Client: The target is a bacterial SnoaL-like domain-containing protein: MSRKEITKHFLTLCAKGDSREAFKLYASENLKHHNAYFKGDAETLMLAMEESHKQTPNKVFEIQRALEDGDTVAVHSRIVQGDQELAVMHIAKFEENKIVELWDFGQAVPKDIINENGMF

The starting minibinder is: GEKDVVPVPLREGEDGVLVYFVVLKEDIDVDEEEIKAEVREALGGADDVRFIFLSAPVPENATEEELKELFYEILKEASL

A model of the two together, with the target as the first chain:
Amino acid sequence: MSRKEITKHFLTLCAKGDSREAFKLYASENLKHHNAYFKGDAETLMLAMEESHKQTPNKVFEIQRALEDGDTVAVHSRIVQGDQELAVMHIAKFEENKIVELWDFGQAVPKDIINENGMF
Amino acid sequence: GEKDVVPVPLREGEDGVLVYFVVLKEDIDVDEEEIKAEVREALGGADDVRFIFLSAPVPENATEEELKELFYEILKEASL
Repeated sequence: MSRKEITKHFLTLCAKGDSREAFKLYASENLKHHNAYFKGDAETLMLAMEESHKQTPNKVFEIQRALEDGDTVAVHSRIVQGDQELAVMHIAKFEENKIVELWDFGQAVPKDIINENGMF
Repeated sequence: GEKDVVPVPLREGEDGVLVYFVVLKEDIDVDEEEIKAEVREALGGADDVRFIFLSAPVPENATEEELKELFYEILKEASL
């Protein structure tokens, strides 16, 4: 599998509530996560994703596009969870075929968005 | 301090594993392994406890329910 396909599958598993499997398959034990709230270790992220799924088990997760350049993959996605729609970017950095570093950025999609092209 | 570190029971996970979240007040200097040990000891030496560490401004005298609400709002913002 390419690093791009690994990243897509990792994110899809996490969104489905299978974050423990996703981490087992594709994440380094020493993965560093960059985020605004949680401690940046792999276990904290995996547990937070599990809890997020328990709170909103029927997330919509739609990959819009994905780009791969060397050891780095960027994925642009649409997420719907509860009453929120989000435009999200994930950036994954690899060593061999394992994710060792992950960034995520999200922005809420306004209900009355004026941009005729939207966020996707 | 006590007000700076707030371990909160979140749920019982699969196979009876307890999950706690720990809210660290910003600008806190804490030993995470010490916090984990204190919670486990209070639970009678339980090994089956998992921890989600996060930082957030904590209102003075926040109740357990208010801390859970804060946690769920943060989960929404941090979404994946």

Consultant: All structures here are modeled, so every effect on binding is a prediction, not a measurement.

Client: Arg11Leu + Leu75Phe in the binder: keep or toss?

Consultant: Toss; predicted binding worsens greatly. Binder Arg11 forms a salt bridge with target Glu51, which leucine cannot replace. Binder Phe75 retains the old contacts and adds target Gln55 and Gln81, so touching more residues is no guarantee of improvement.

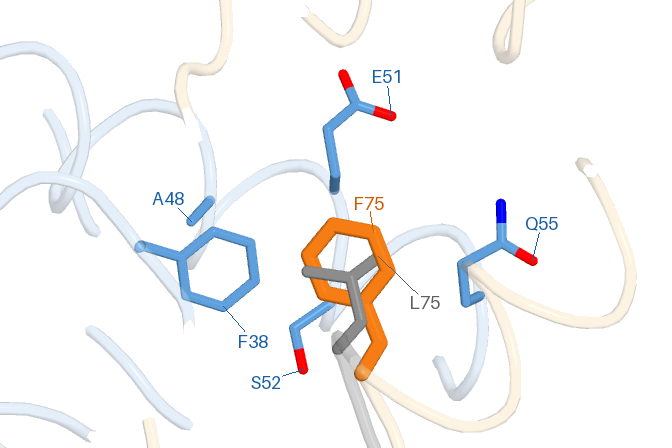
Leu75Phe near target Phe38, Glu51 and Gln55, with the old side chain gray, the new one orange and target residues blue. These views use one predicted model apiece and draw its polar contacts as dashes; the discussion ignores those that don't recur across predictions.

Client: Would Glu32Phe + Ser79Ala bind better or worse than the start?

Consultant: Better, by prediction, and it becomes the working design. Binder Phe32 gives up a salt bridge with target Lys39 but still lies against it, while Ala79 settles against target Val88, which serine only grazed. Nonpolar packing at either site may explain the gain.

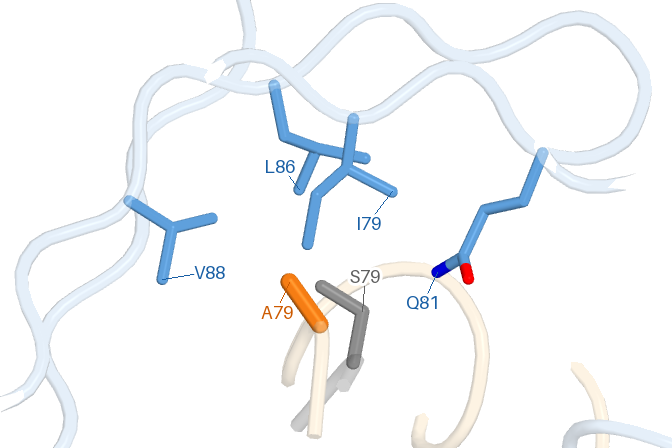
Ser79Ala beside target Ile79, Gln81, Leu86 and Val88.

Client: Is Phe32Ile + Glu77Lys stronger or weaker than that?

Consultant: Neither; it is predicted about on par, so the working design stays. Binder Ile32 still meets target Lys39. Binder Lys77 loses a hydrogen bond to target Tyr37 but gains a backbone one to Asn35. The binder also shifts, forming salt bridges elsewhere that may compensate.

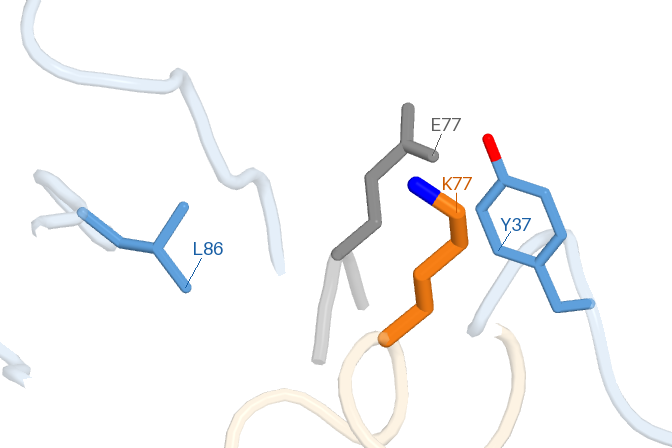
Glu77Lys beside target Tyr37 and Leu86.

Client: Is Val19His + Leu75His affinity-enhancing, affinity-reducing or neutral?

Consultant: Strongly affinity-reducing in the model. Both histidines make hydrogen bonds, His19 to target Glu51 and His75 to target Ser52. These may not repay the cost of burying a polar ring against target Phe38 and Ala48.

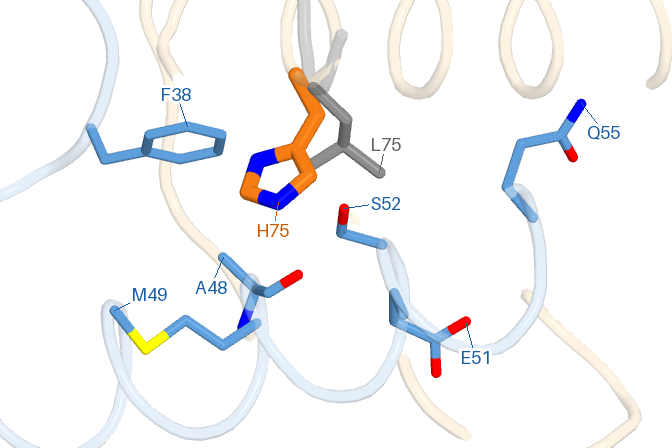
Leu75His among target Phe38, Ala48 and Ser52.

Client: Will the target be bound less tightly after Asp48Asn + Phe53Trp?

Consultant: No, more tightly, the prediction says, and both substitutions carry forward. On the binder's third strand, Trp53 keeps the backbone pairing with target Lys39 and adds a backbone hydrogen bond to Thr44, perhaps seating the strand better. Binder Asn48 makes no lasting contact, though removing a negative charge could also help.

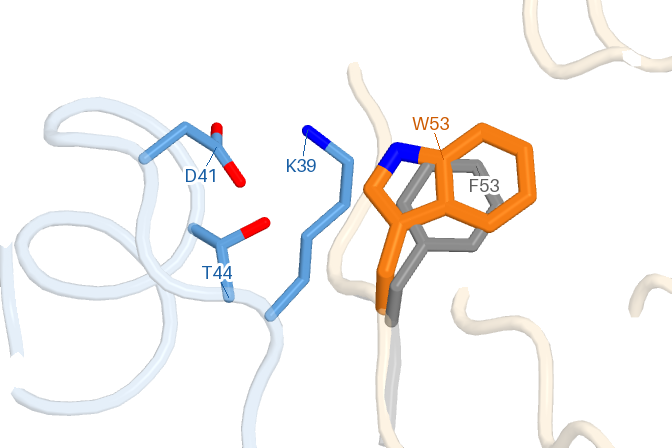
Phe53Trp beside target Lys39, Asp41 and Thr44.

Client: Could Leu54Val + Phe71Tyr give a tighter hold?

Consultant: No, a much looser hold is expected. Binder Val54 still reaches target Phe38, but Tyr71 only brushes target Glu51, where phenylalanine rested. Salt bridges from binder Arg11 and Arg50 also vanish, suggesting a wider disturbance.

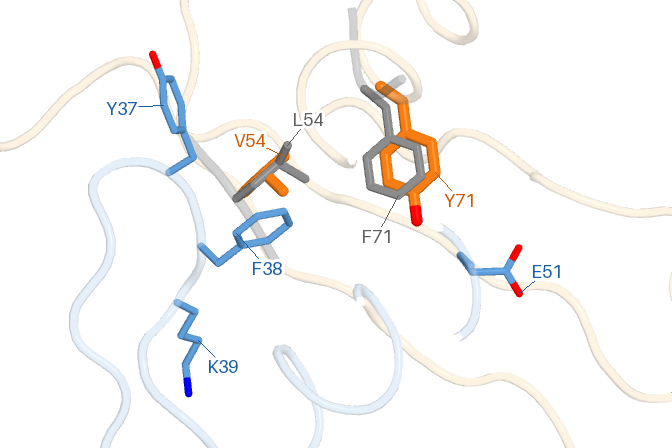
Leu54Val + Phe71Tyr with target Tyr37, Phe38, Lys39 and Glu51.

Client: Do I keep or toss Phe51Asn + Lys76Ser?

Consultant: Toss; computed binding falls sharply. Binder Ser76 preserves the backbone bond to target Gln81, and position 51 hardly meets the target either way. Binder Trp53 loses its bond to target Thr44, so Phe51 may support the strand indirectly.

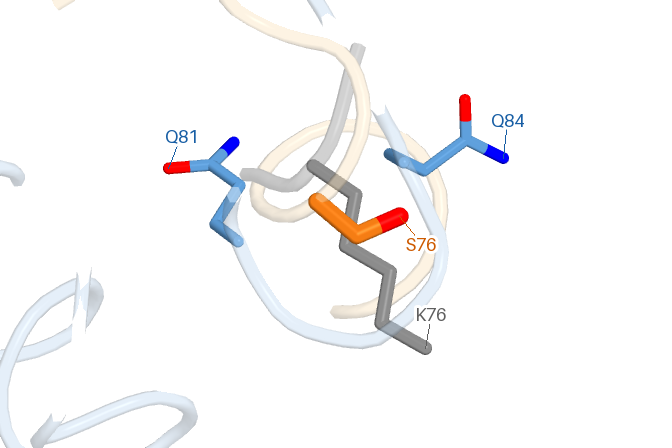
Lys76Ser beside target Gln81 and Gln84.

Client: Would Leu10His + Phe51His bind better or worse than the working design?

Consultant: Far worse, as modeled. Leu10, on the binder's first strand, rests against target Glu51, and histidine loses that contact. Binder His51 remains peripheral, yet the bond to target Thr44 again disappears.

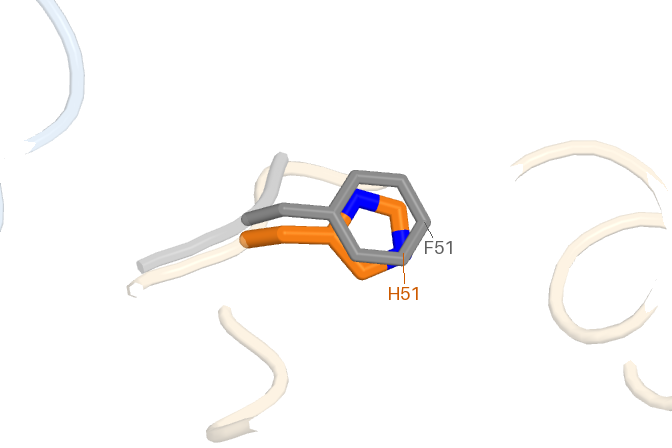
Phe51His, with no target residue near enough to draw.

Client: Is the Ile52Thr + Lys76Gln mutant stronger or weaker?

Consultant: Much weaker, by prediction. Binder Ile52 covers a hydrophobic patch of target Phe38, Leu47 and Ala48. Threonine hydrogen-bonds to the backbone of target Thr44 but keeps only Leu47 from that patch, probably a poor exchange. Binder Gln76 retains the backbone bond to target Gln81.

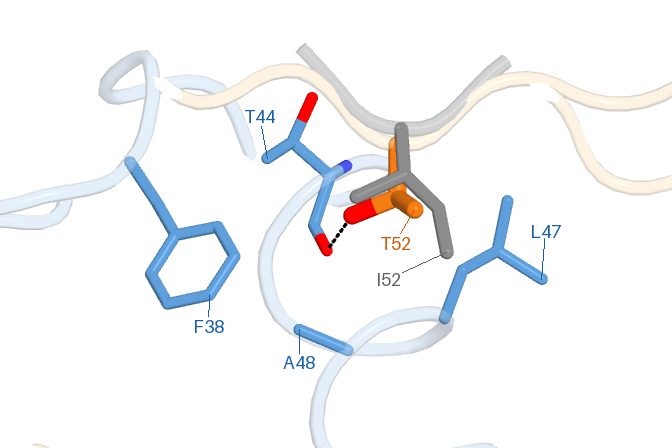
Ile52Thr among target Phe38, Thr44, Leu47 and Ala48.

Client: How would you classify Leu75Ile + Ala79Ile for affinity?

Consultant: Affinity-reducing, in the prediction. Binder Ile75 loses target Ala48, and binder Ile79 leaves target Val88. Both substitutions are hydrophobic, so shape may be the difficulty.

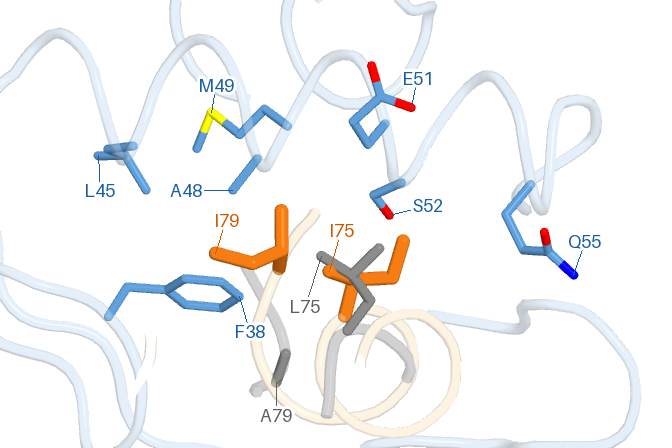
Leu75Ile + Ala79Ile near target Phe38, Ala48, Met49 and Ser52.

Client: Will Leu10Asn + Phe32Asn leave the target less tightly bound?

Consultant: Yes, less tightly in the model. Binder position 10 lets go of target Glu51, and position 32 of target Lys39. Short, polar asparagine seems ill suited to lying along the carbon stems of those charged side chains.

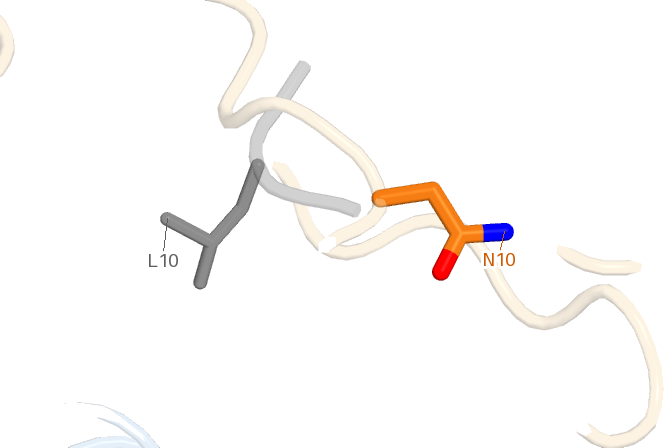
Leu10Asn, with the old binder overlaid on the new pose and no target residue close enough to draw.

Client: Could Leu10His + Leu80Met tighten the hold?

Consultant: No, the predicted hold is looser. The binder's terminal Met80 reaches a largely hydrophobic pocket including target Leu11, Met49 and Phe61, but leaves Phe38 and Ala48. Meanwhile, binder His10 loses target Glu51, and binder Arg11 its salt bridge to target Glu50. These losses may outweigh the new packing.

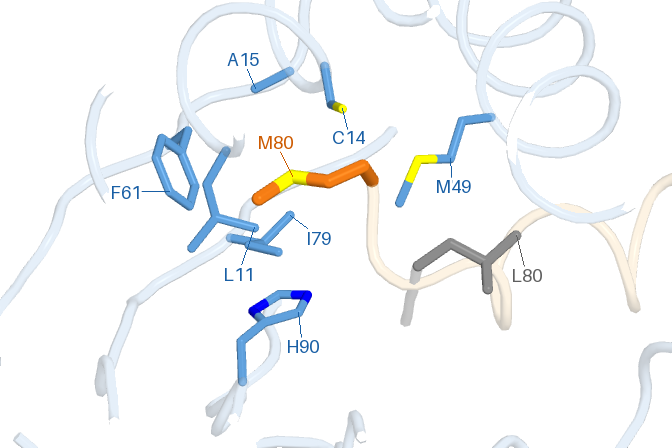
Leu80Met among target Leu11, Met49, Phe61 and His90.

Client: Arg50Glu + Leu75Lys: keep or toss?

Consultant: Toss; predicted binding is far worse. The binder cannot be placed reliably, so contacts offer no explanation. Plausibly, Glu50 on the binder repels target Glu43, arginine's former partner, while Lys75 brings charge to a site suited to leucine.

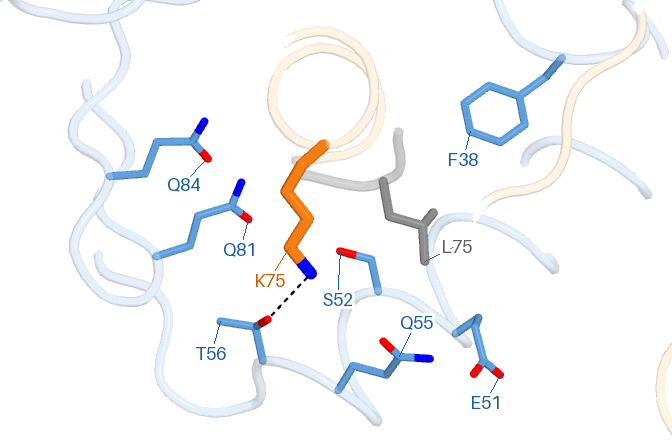
Leu75Lys with target Phe38, Glu51, Ser52 and Gln81.

Client: Would Gly13Asp + Val19Ile bind better or worse?

Consultant: Better, as computed, making this the working design. Binder Asp13 forms a salt bridge with target Arg20, where glycine had no stable contact. Binder Ile19 only skims target Arg20, Leu47 and Glu50. The charge pair is an appealing explanation, but neither substitution appears alone.

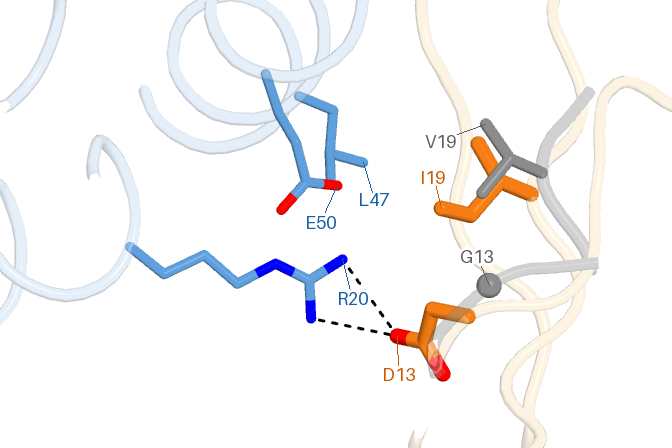
Gly13Asp + Val19Ile beside target Arg20, Leu47 and Glu50.

Client: Is Leu75Arg + Lys76Ser a stronger or weaker binder than that?

Consultant: Far weaker, the model suggests. Binder Arg75 abandons leucine's seat on target Ala48, Glu51 and Ser52, and Ser76 loses the backbone bond to target Gln81. A long, charged side chain probably fits this face of the binder's second helix poorly.

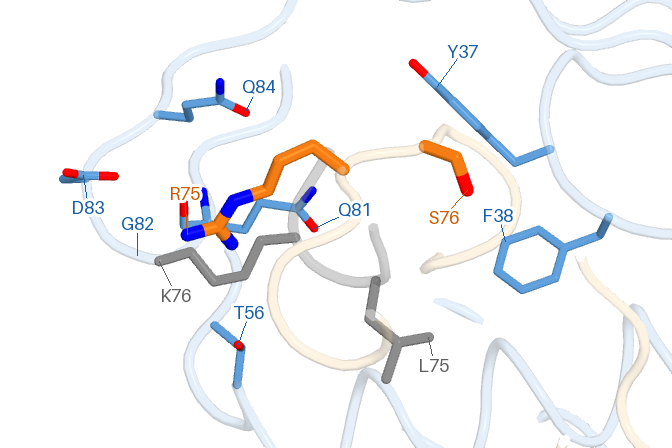
Leu75Arg + Lys76Ser near target Thr56 and Gln81, with the old binder overlaid on the new pose.

Client: Does Leu10Lys + Phe32Trp enhance affinity, reduce it or leave it alone?

Consultant: It greatly reduces predicted affinity. Despite its opposite charge, binder Lys10 fails to hold target Glu51, suggesting that fit matters more there. Binder Trp32 still lies against target Lys39.

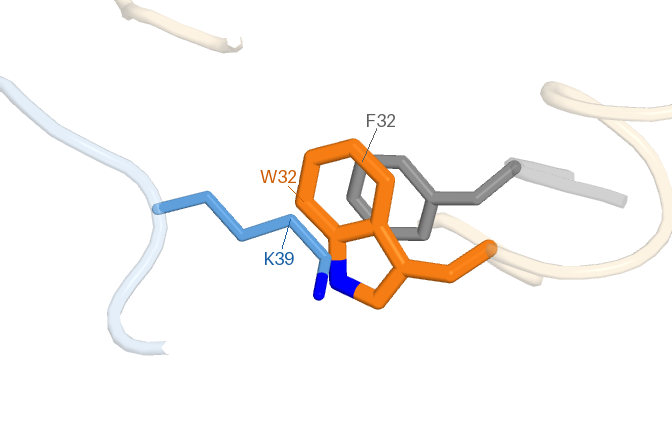
Phe32Trp beside target Lys39.

Client: Will binding be less tight after Phe51Asp + Leu54Phe?

Consultant: Yes, much less tight, by prediction. Binder Phe54 still contacts target Phe38 and Asp51 stays marginal, so local contacts explain little. Hydrogen bonds to target Tyr37, Thr44 and His90 disappear elsewhere, perhaps because the altered strand sits differently.

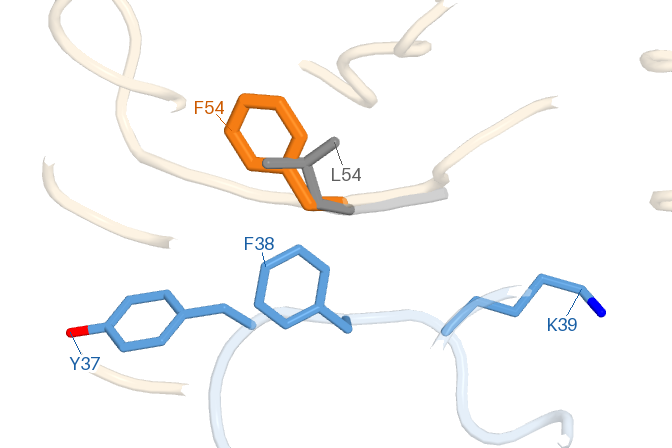
Leu54Phe beside target Tyr37, Phe38 and Lys39.

Client: Could Leu10Phe + Phe32Gln grip more tightly?

Consultant: No, the expected grip is far looser. Binder Phe10 maintains contact with target Glu51, but Gln32 scarcely reaches target Lys39, and binder Glu77 loses its hydrogen bond to target Tyr37. These modest changes do not fully explain the drop.

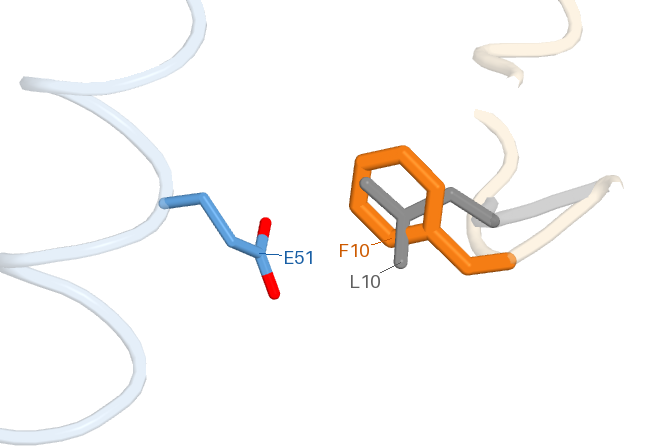
Leu10Phe beside target Glu51.

Client: Leu10Ala + Phe32Tyr: keep or toss?

Consultant: Toss; modeled binding worsens. Binder Tyr32 stays against target Lys39, while Ala10 seems too short to do more than graze target Glu51. Hydrogen bonds to target Tyr37 and His90 are also lost.

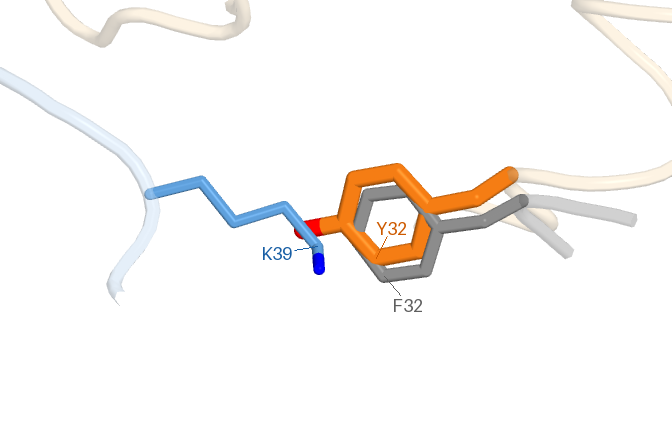
Phe32Tyr beside target Lys39.

Client: Which design is best overall?

Consultant: The one carrying Gly13Asp + Val19Ile + Glu32Phe + Asp48Asn + Phe53Trp + Ser79Ala. It has a confidently modeled interface and is predicted to bind far better than the start: GEKDVVPVPLREDEDGVLIYFVVLKEDIDVDFEEIKAEVREALGGADNVRFIWLSAPVPENATEEELKELFYEILKEAAL

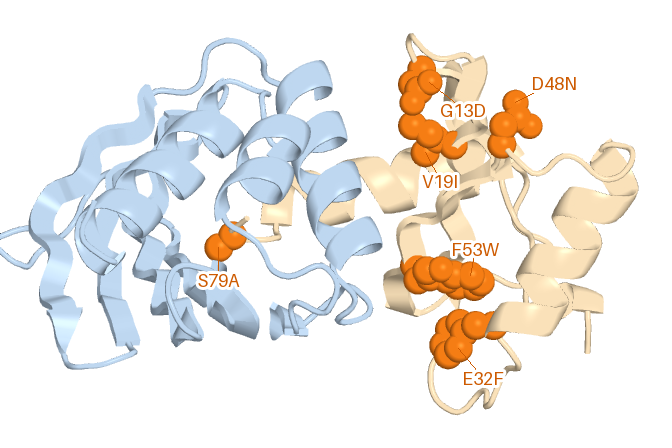
The final complex, with the target pale blue, the binder pale orange and substituted side chains as orange spheres.

Client: What does this target want from a binder?

Consultant: The predictions favor hydrophobic cover over target Tyr37, Phe38, Leu47 and Ala48, supplied by binder Ile52, Leu54, Ile74 and Leu75. Beside it, binder Trp53 and Ser55 pair backbone to backbone with target Lys39 and Tyr37.

Around that center, they favor leucine at binder position 10 against target Glu51, phenylalanine or isoleucine at 32 against target Lys39, and a small alanine at 79 against target Val88. Complementary charges complete the interface: binder Asp13 with target Arg20, binder Arg11 with target Glu50 and Glu51, and binder Arg50 with target Glu43.

They disfavor trading hydrophobic packing for polar groups at binder positions 52 and 75, and replacing Leu10, Leu75 or even the peripheral Phe51. Since the substitutions all come in pairs, each single-position preference remains an inference.